Student: The target is a DUF1707 domain-containing protein from Synechococcaceae cyanobacterium SM2_3_1: MDIASVRAIVDRALADGKLTAAEHDEIEAAILADGVVTVEEMELLESIAEQVRQGQIELIGPDGRPV

The starting design is a 94-residue minibinder: SAQLYLFQFIFNILQGLAKLLKKGPKIRVLKLVIKILTDNIREMRIFRRRTTSKRDKREVQKLINKSLRLRKEMRRVLKEAKAAVKASGGKENQ

The two are predicted to dock like this:
């Protein structure tokens, strides 16, 4: 998986305002895939964290309820 | 809490990245990992001070301790990566 995959997941989460447990796992898997670690992936991670802190993205737990 | 969940999410990704960076160190990425760990530790300490939940205090303290250990490990990997570049005559400036 590559940076485009991570961006696609982030865009989907931003579109519905929710980061589900499945999406959280997909982002983790995409960032860690194929042993390729990039600055761009790290910057996306920081952006996600900031958007959650600002309330733009709501974290959803594995039970489907807000954390 | 949502903030504690976010701290855990960030840490989990950084822990996974640490395994990759031990096998294939990238100096620029290591510096970013160390920065993000440091920022996350600072935020966790603020959260720990402000929360009234005894459970959250215990959980965030565990995560702070794990994050401190991971940062120490990543600083070691960074130091070794810089030394390896210098030994090979590389131009990777720190």

Where do they meet?

Tutor: The binder's first two helices cover a largely hydrophobic surface, including target Val37, Met42, Leu45 and Val52, alongside polar His24 and Glu46. All structures and binding outcomes here are predicted rather than measured. Each trial mutates the parent, the best binder so far.

Student: Are Lys26 to Phe and Val33 to Ile predicted to enhance binding?

Tutor: No, they reduce predicted binding, so the parent stays. The binder's loop residue Lys26 hydrogen-bonds to the backbone of target Val37, which a phenyl ring cannot do. The variant cannot be placed reliably, leaving the cause uncertain.

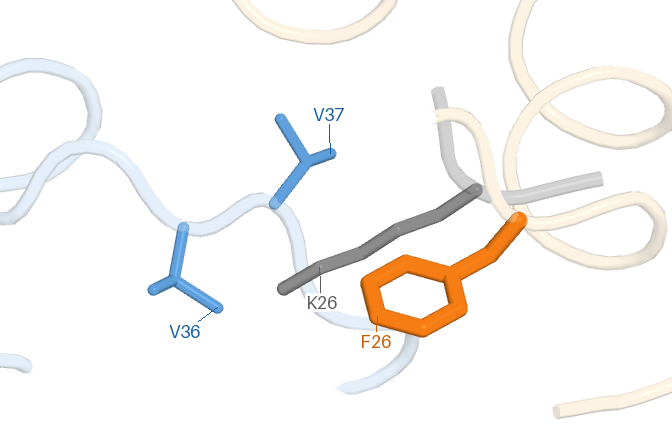
Lys26 to Phe beside target Val36 and Val37, with the old side chain gray, the new orange and target residues blue. Throughout, dashed lines are the polar contacts of just the one model drawn; the text follows the consensus of the predictions, so the two can differ.

Student: What is the expected outcome of Leu6 to Phe with Ile13 to Val?

Tutor: Probably much improved binding, and this becomes the parent. In the first helix, Leu6 touches target Ala49 and Val52; Phe6 adds target Leu19, His24, Ile48 and Leu59. Val13 keeps the same partners as isoleucine. The ring plausibly fills its pocket better, though this trial cannot apportion credit.

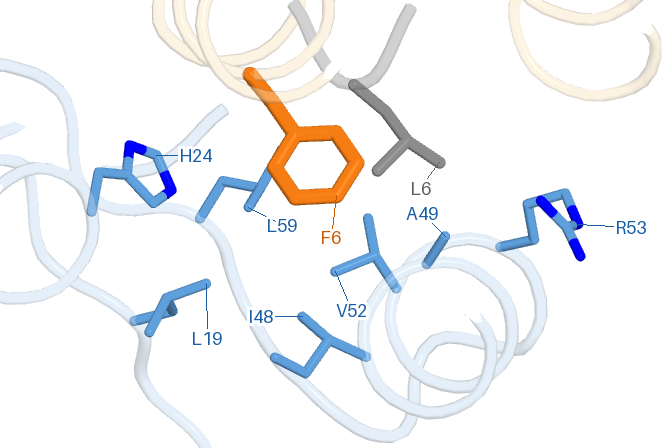
Leu6 to Phe among target Leu19, His24, Ile48, Ala49, Val52 and Leu59.

Student: Could Leu17 to Ala give a tighter predicted hold?

Tutor: Yes, the modelled hold tightens, and Ala17 is kept. Leucine reaches target Ile31, Leu32, Val37 and Met42, while alanine meets only Val37. Less bulk may let the helices settle, since binder Leu14 now touches target Leu45, and binder Val33 target Met42.

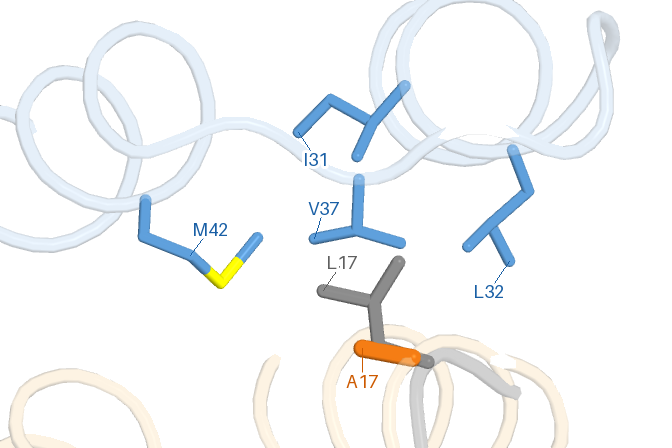
Leu17 to Ala near target Ile31, Leu32, Val37 and Met42.

Student: Do Tyr5 to Met and Lys26 to Ile enhance predicted binding?

Tutor: Yes, they do, and both carry forward. Met5 retains target Ala21 and Pro62 but leaves His24; Ile26 gives up the hydrogen bond and only grazes target Val37. Binder Phe6 picks up target Leu19, but the contacts offer no clear explanation.

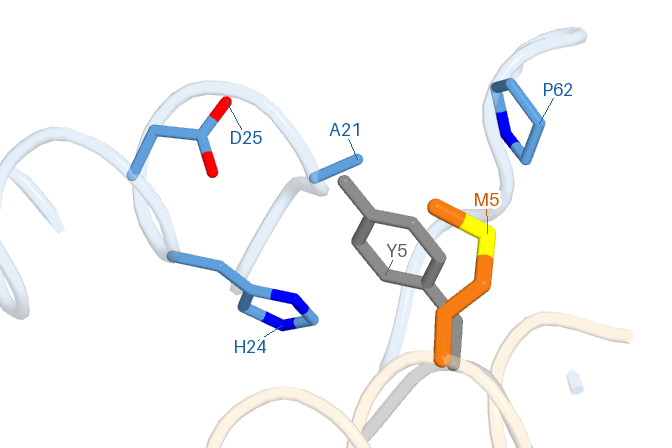
Tyr5 to Met near target Ala21, His24 and Pro62.

Student: What should I expect from Gly16 to Gln with Leu20 to Tyr?

Tutor: Probably diminished binding, so neither is kept. Gln16 rests against target Leu32, which glycine only brushes, and Tyr20 meets target Gly35 and Val37 as leucine does. Binder Met5 loses target Ala21, so the added bulk may shift the first helix.

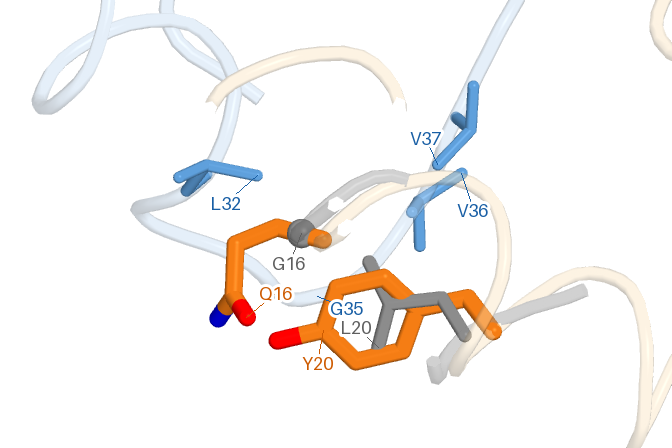
Leu20 to Tyr and Gly16 to Gln beside target Leu32, Gly35 and Val37.

Student: Could Phe6 to Asp with Asp39 to Tyr tighten the modelled hold?

Tutor: No, it is predicted to be far looser, and the parent stands. Asp6 keeps only target Val52 and Leu59. Tyr39 hydrogen-bonds to target Glu50 and Arg53, but that apparently cannot offset replacing a ring with a charge in a hydrophobic pocket.

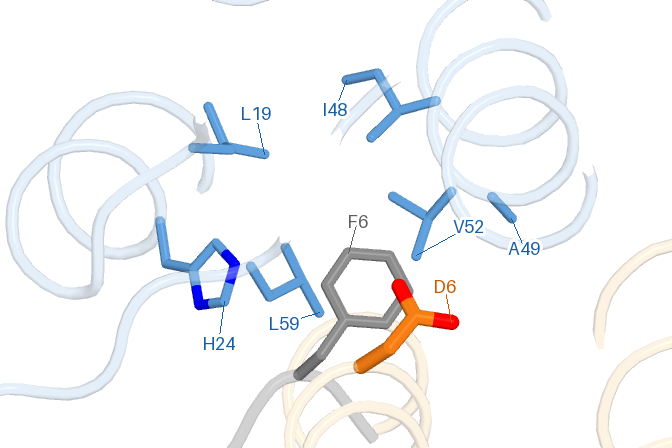
Phe6 to Asp among target His24, Ile48, Val52 and Leu59.

Student: Do Ile10 to Tyr and Ile36 to Met enhance computed binding?

Tutor: No, they reduce it, and both are dropped. Tyr10 adds target Ala49, and Met36 keeps target Met42, Leu45 and Glu46. However, binder Leu14, Leu32 and Val33 each lose a contact, suggesting disturbed packing nearby.

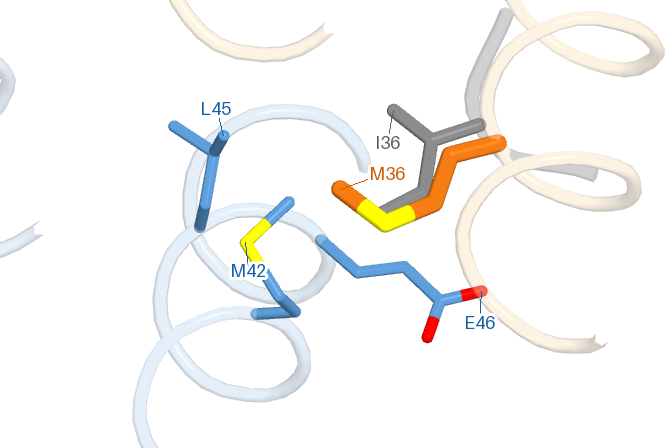
Ile36 to Met against target Met42, Leu45 and Glu46.

Student: What is the expected outcome of Phe7 to Pro with Ser67 to Ala?

Tutor: Probably improved binding, giving a new parent. Neither position touches the target consistently, before or after, so contacts do not explain it. Alanine generally favors helices and may suit the third, while proline might reshape the start of the first.

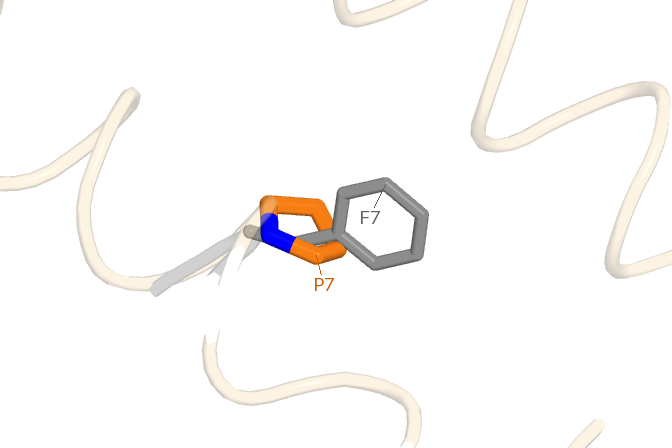
Phe7 to Pro, with no target residue near enough to draw.

Student: Could Ala17 to Leu with Glu43 to Tyr give a tighter predicted hold?

Tutor: No, a far looser one, so the parent remains. Leu17 regains target Ile31, Leu32 and Met42, but binder Val33 and Ile36 lose target Met42. Tyr43 lies against target Arg53, as glutamate does. Crowding at binder position 17 would fit the earlier alanine result.

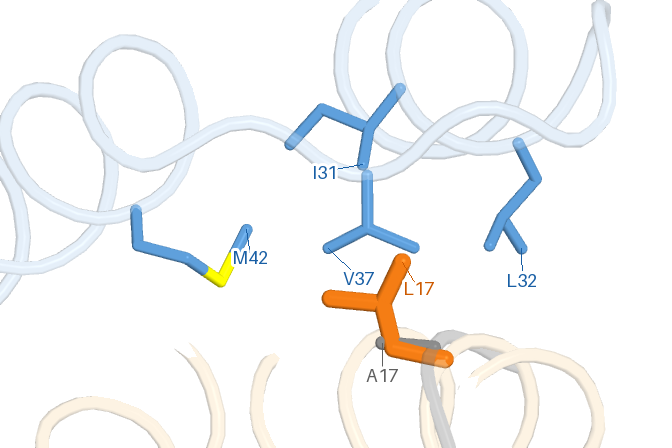
Ala17 to Leu near target Ile31, Leu32, Val37 and Met42.

Student: Do Leu37 to Ala and Glu43 to Asp enhance predicted binding?

Tutor: No, it is about unaltered, and neither is adopted. Binder position 37 has no lasting target contact either way. Asp43 adds a salt bridge to target Arg53, without evident net benefit.

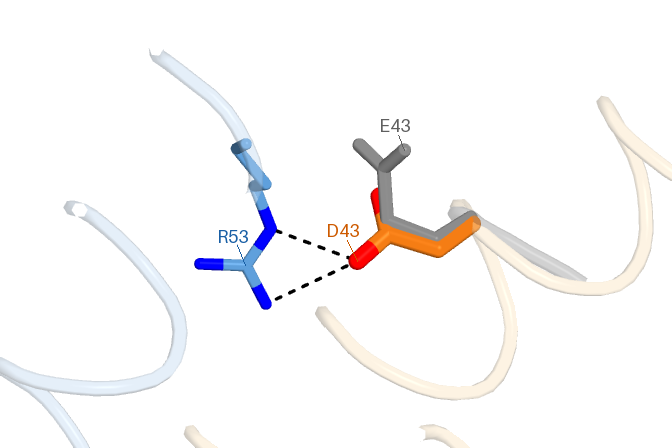
Glu43 to Asp beside target Arg53.

Student: What is expected from Phe9 to Tyr with Ile26 to Leu?

Tutor: Probably much diminished binding, leaving the parent in place. Phe9 sits against target His24, Ile27 and Leu45, whereas Tyr9 merely skims His24. Leu26 loses the faint contact with target Val37. Tyrosine's hydroxyl may be hard to bury here.

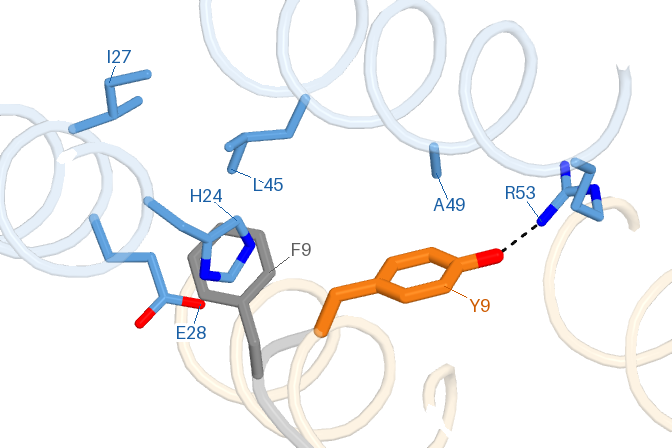
Phe9 to Tyr near target His24, Ile27 and Leu45.

Student: Could Ile26 to Trp with Val33 to Glu tighten the computed hold?

Tutor: No, it loosens greatly in the prediction, and both are discarded. Trp26 finds no stable target partner. Glu33 still meets target Met42, but a carboxylate probably suits that nonpolar side chain less than valine does.

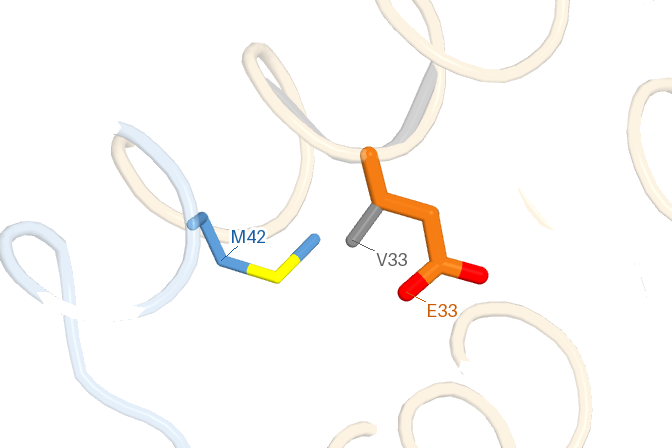
Val33 to Glu beside target Met42.

Student: Do Ile10 to Trp and Ala17 to Met enhance modelled binding?

Tutor: No, they reduce it sharply, so the parent stays. Ile10 touches target Leu45 and Ala17 target Val37, but the variant has no dependable placement. Both replacements are larger, so crowding is plausible.

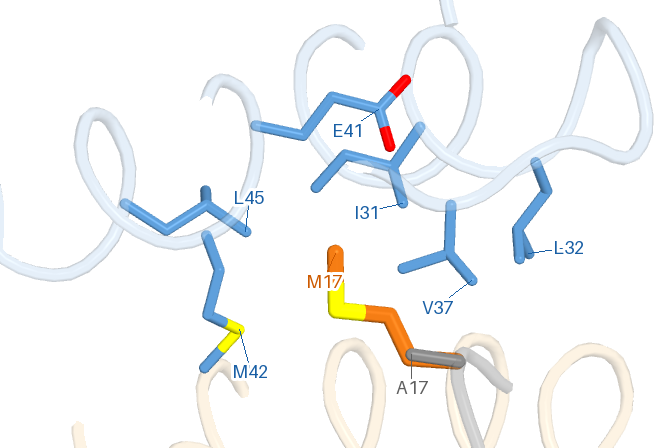
Ala17 to Met near target Ile31, Val37, Met42 and Leu45.

Student: What is the expected outcome of Phe6 to Leu with Val33 to Met?

Tutor: Probably far weaker binding, and neither carries forward. Leu6 keeps target Ala49 and Val52 but loses His24, Ile48 and Leu59, suggesting an underfilled pocket. Met33 stays against target Met42.

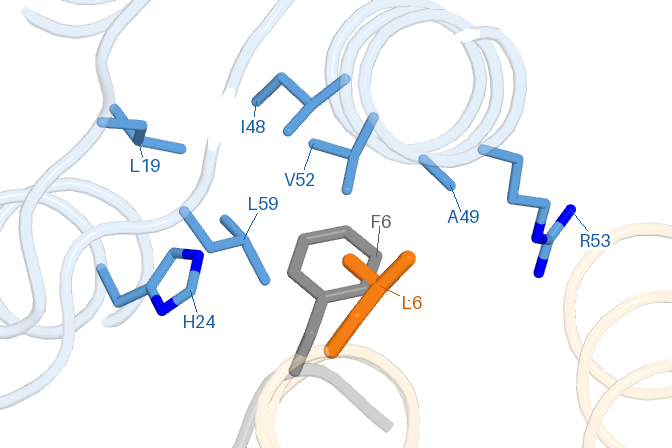
Phe6 to Leu among target His24, Ile48, Ala49, Val52 and Leu59.

Student: Could Val33 to Met alone give a tighter predicted hold?

Tutor: No, a looser one, so valine stays. Both side chains meet target Met42, but binder Leu32 loses target Val39, perhaps because methionine nudges the second helix. The milder loss suggests that Leu6 adds its own penalty in the previous trial.

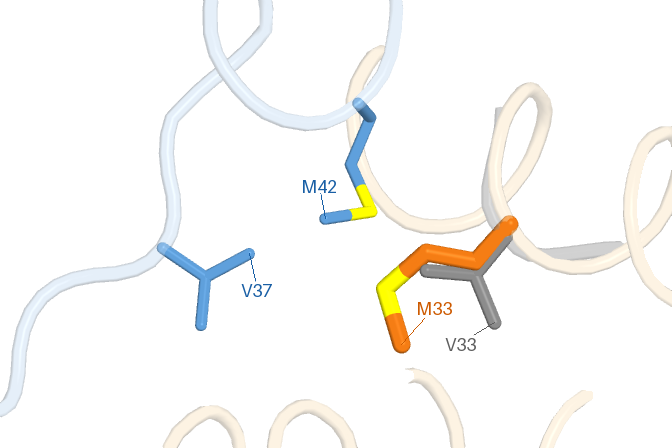
Val33 to Met beside target Val37 and Met42.

Student: Do Phe9 to Tyr and Val29 to Ala enhance predicted binding?

Tutor: No, they reduce it greatly, and the parent stands. Tyr9 keeps target His24 but trades Ile27 and Leu45 for Ala21. Val29 spans target Val37, Thr38 and Val39, while alanine hardly reaches Val39. Either loss of packing could matter.

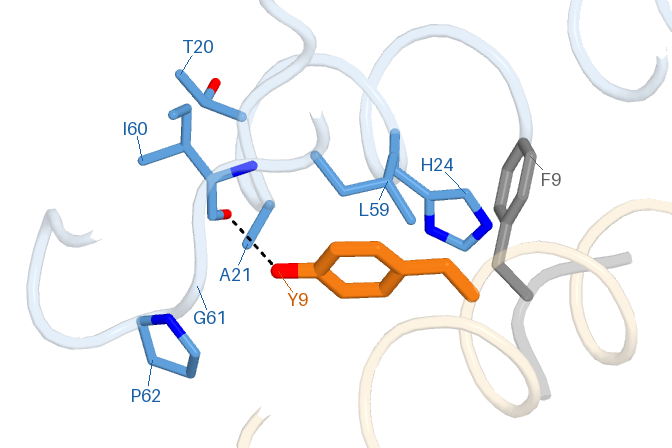
Phe9 to Tyr near target Ala21, His24 and Leu59.

Student: What should I expect from Val13 to Met?

Tutor: Probably much diminished binding, so Val13 remains. Both residues touch target Glu28, Ile31 and Leu45, so the contacts leave this unexplained. The longer, more flexible chain may fit the space poorly.

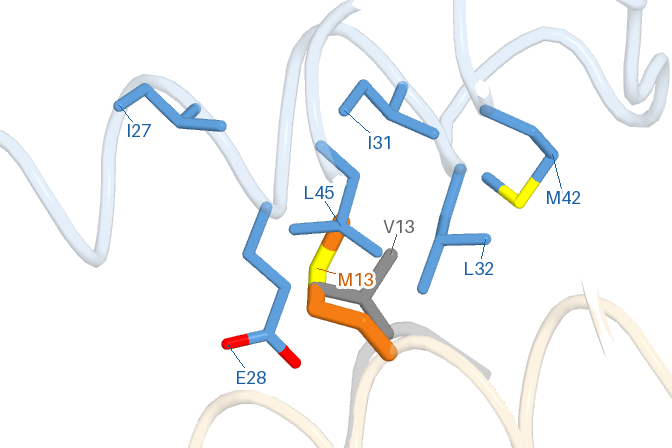
Val13 to Met against target Glu28, Ile31 and Leu45.

Student: Could Phe9 to Val tighten the modelled hold?

Tutor: No, the predicted hold is far looser, and Phe9 stays. No trustworthy bound arrangement emerges, but valine is presumably too short to bridge target His24, Ile27 and Leu45 as the ring does.

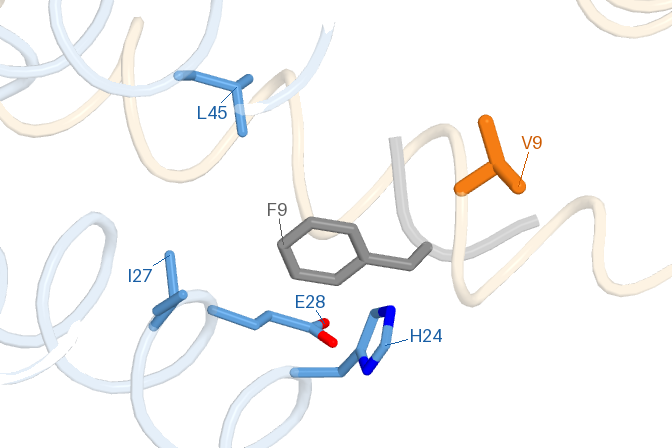
Phe9 to Val, laid onto the parent's pose, near target His24, Ile27 and Leu45.

Student: Which design is best overall?

Tutor: The one carrying Met5, Phe6, Pro7, Val13, Ala17, Ile26 and Ala67: SAQLMFPQFIFNVLQGAAKLLKKGPIIRVLKLVIKILTDNIREMRIFRRRTTSKRDKREVQKLINKALRLRKEMRRVLKEAKAAVKASGGKENQ

Its interface is confidently modelled, and it is predicted to bind far better than the start.

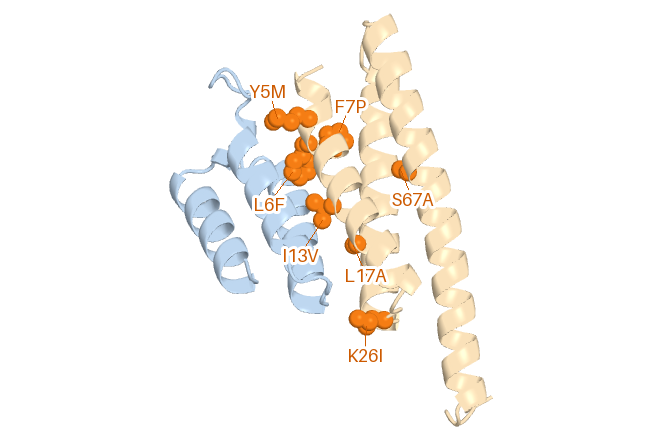
The final complex, with the target pale blue, the binder pale orange and side chains differing from the start as orange spheres.

Student: So what does this target want from a binder?

Tutor: On the first helix, the predictions favor two phenyl rings followed by compact side chains. Phe6 sits against target Ile48, Val52 and Leu59, and Phe9 against target His24, Ile27 and Leu45. Val13 faces target Ile31, and Ala17 target Val37.

On the second helix, they favor branched hydrophobic residues: Val29 on the target loop from Val37, and Val33 and Ile36 around target Met42. Binder Lys35 and Asp39 form salt bridges with target Glu46 and Arg53 respectively, though no trial isolates their value.

The predictions argue against shrinking either ring or lengthening binder positions 13, 17 and 33. Paired mutations also cast doubt on negative charge at 6 or 33, a hydroxyl at 9 and aromatic bulk at 10. Overall, they favor matching each side chain to its space over simply adding contacts.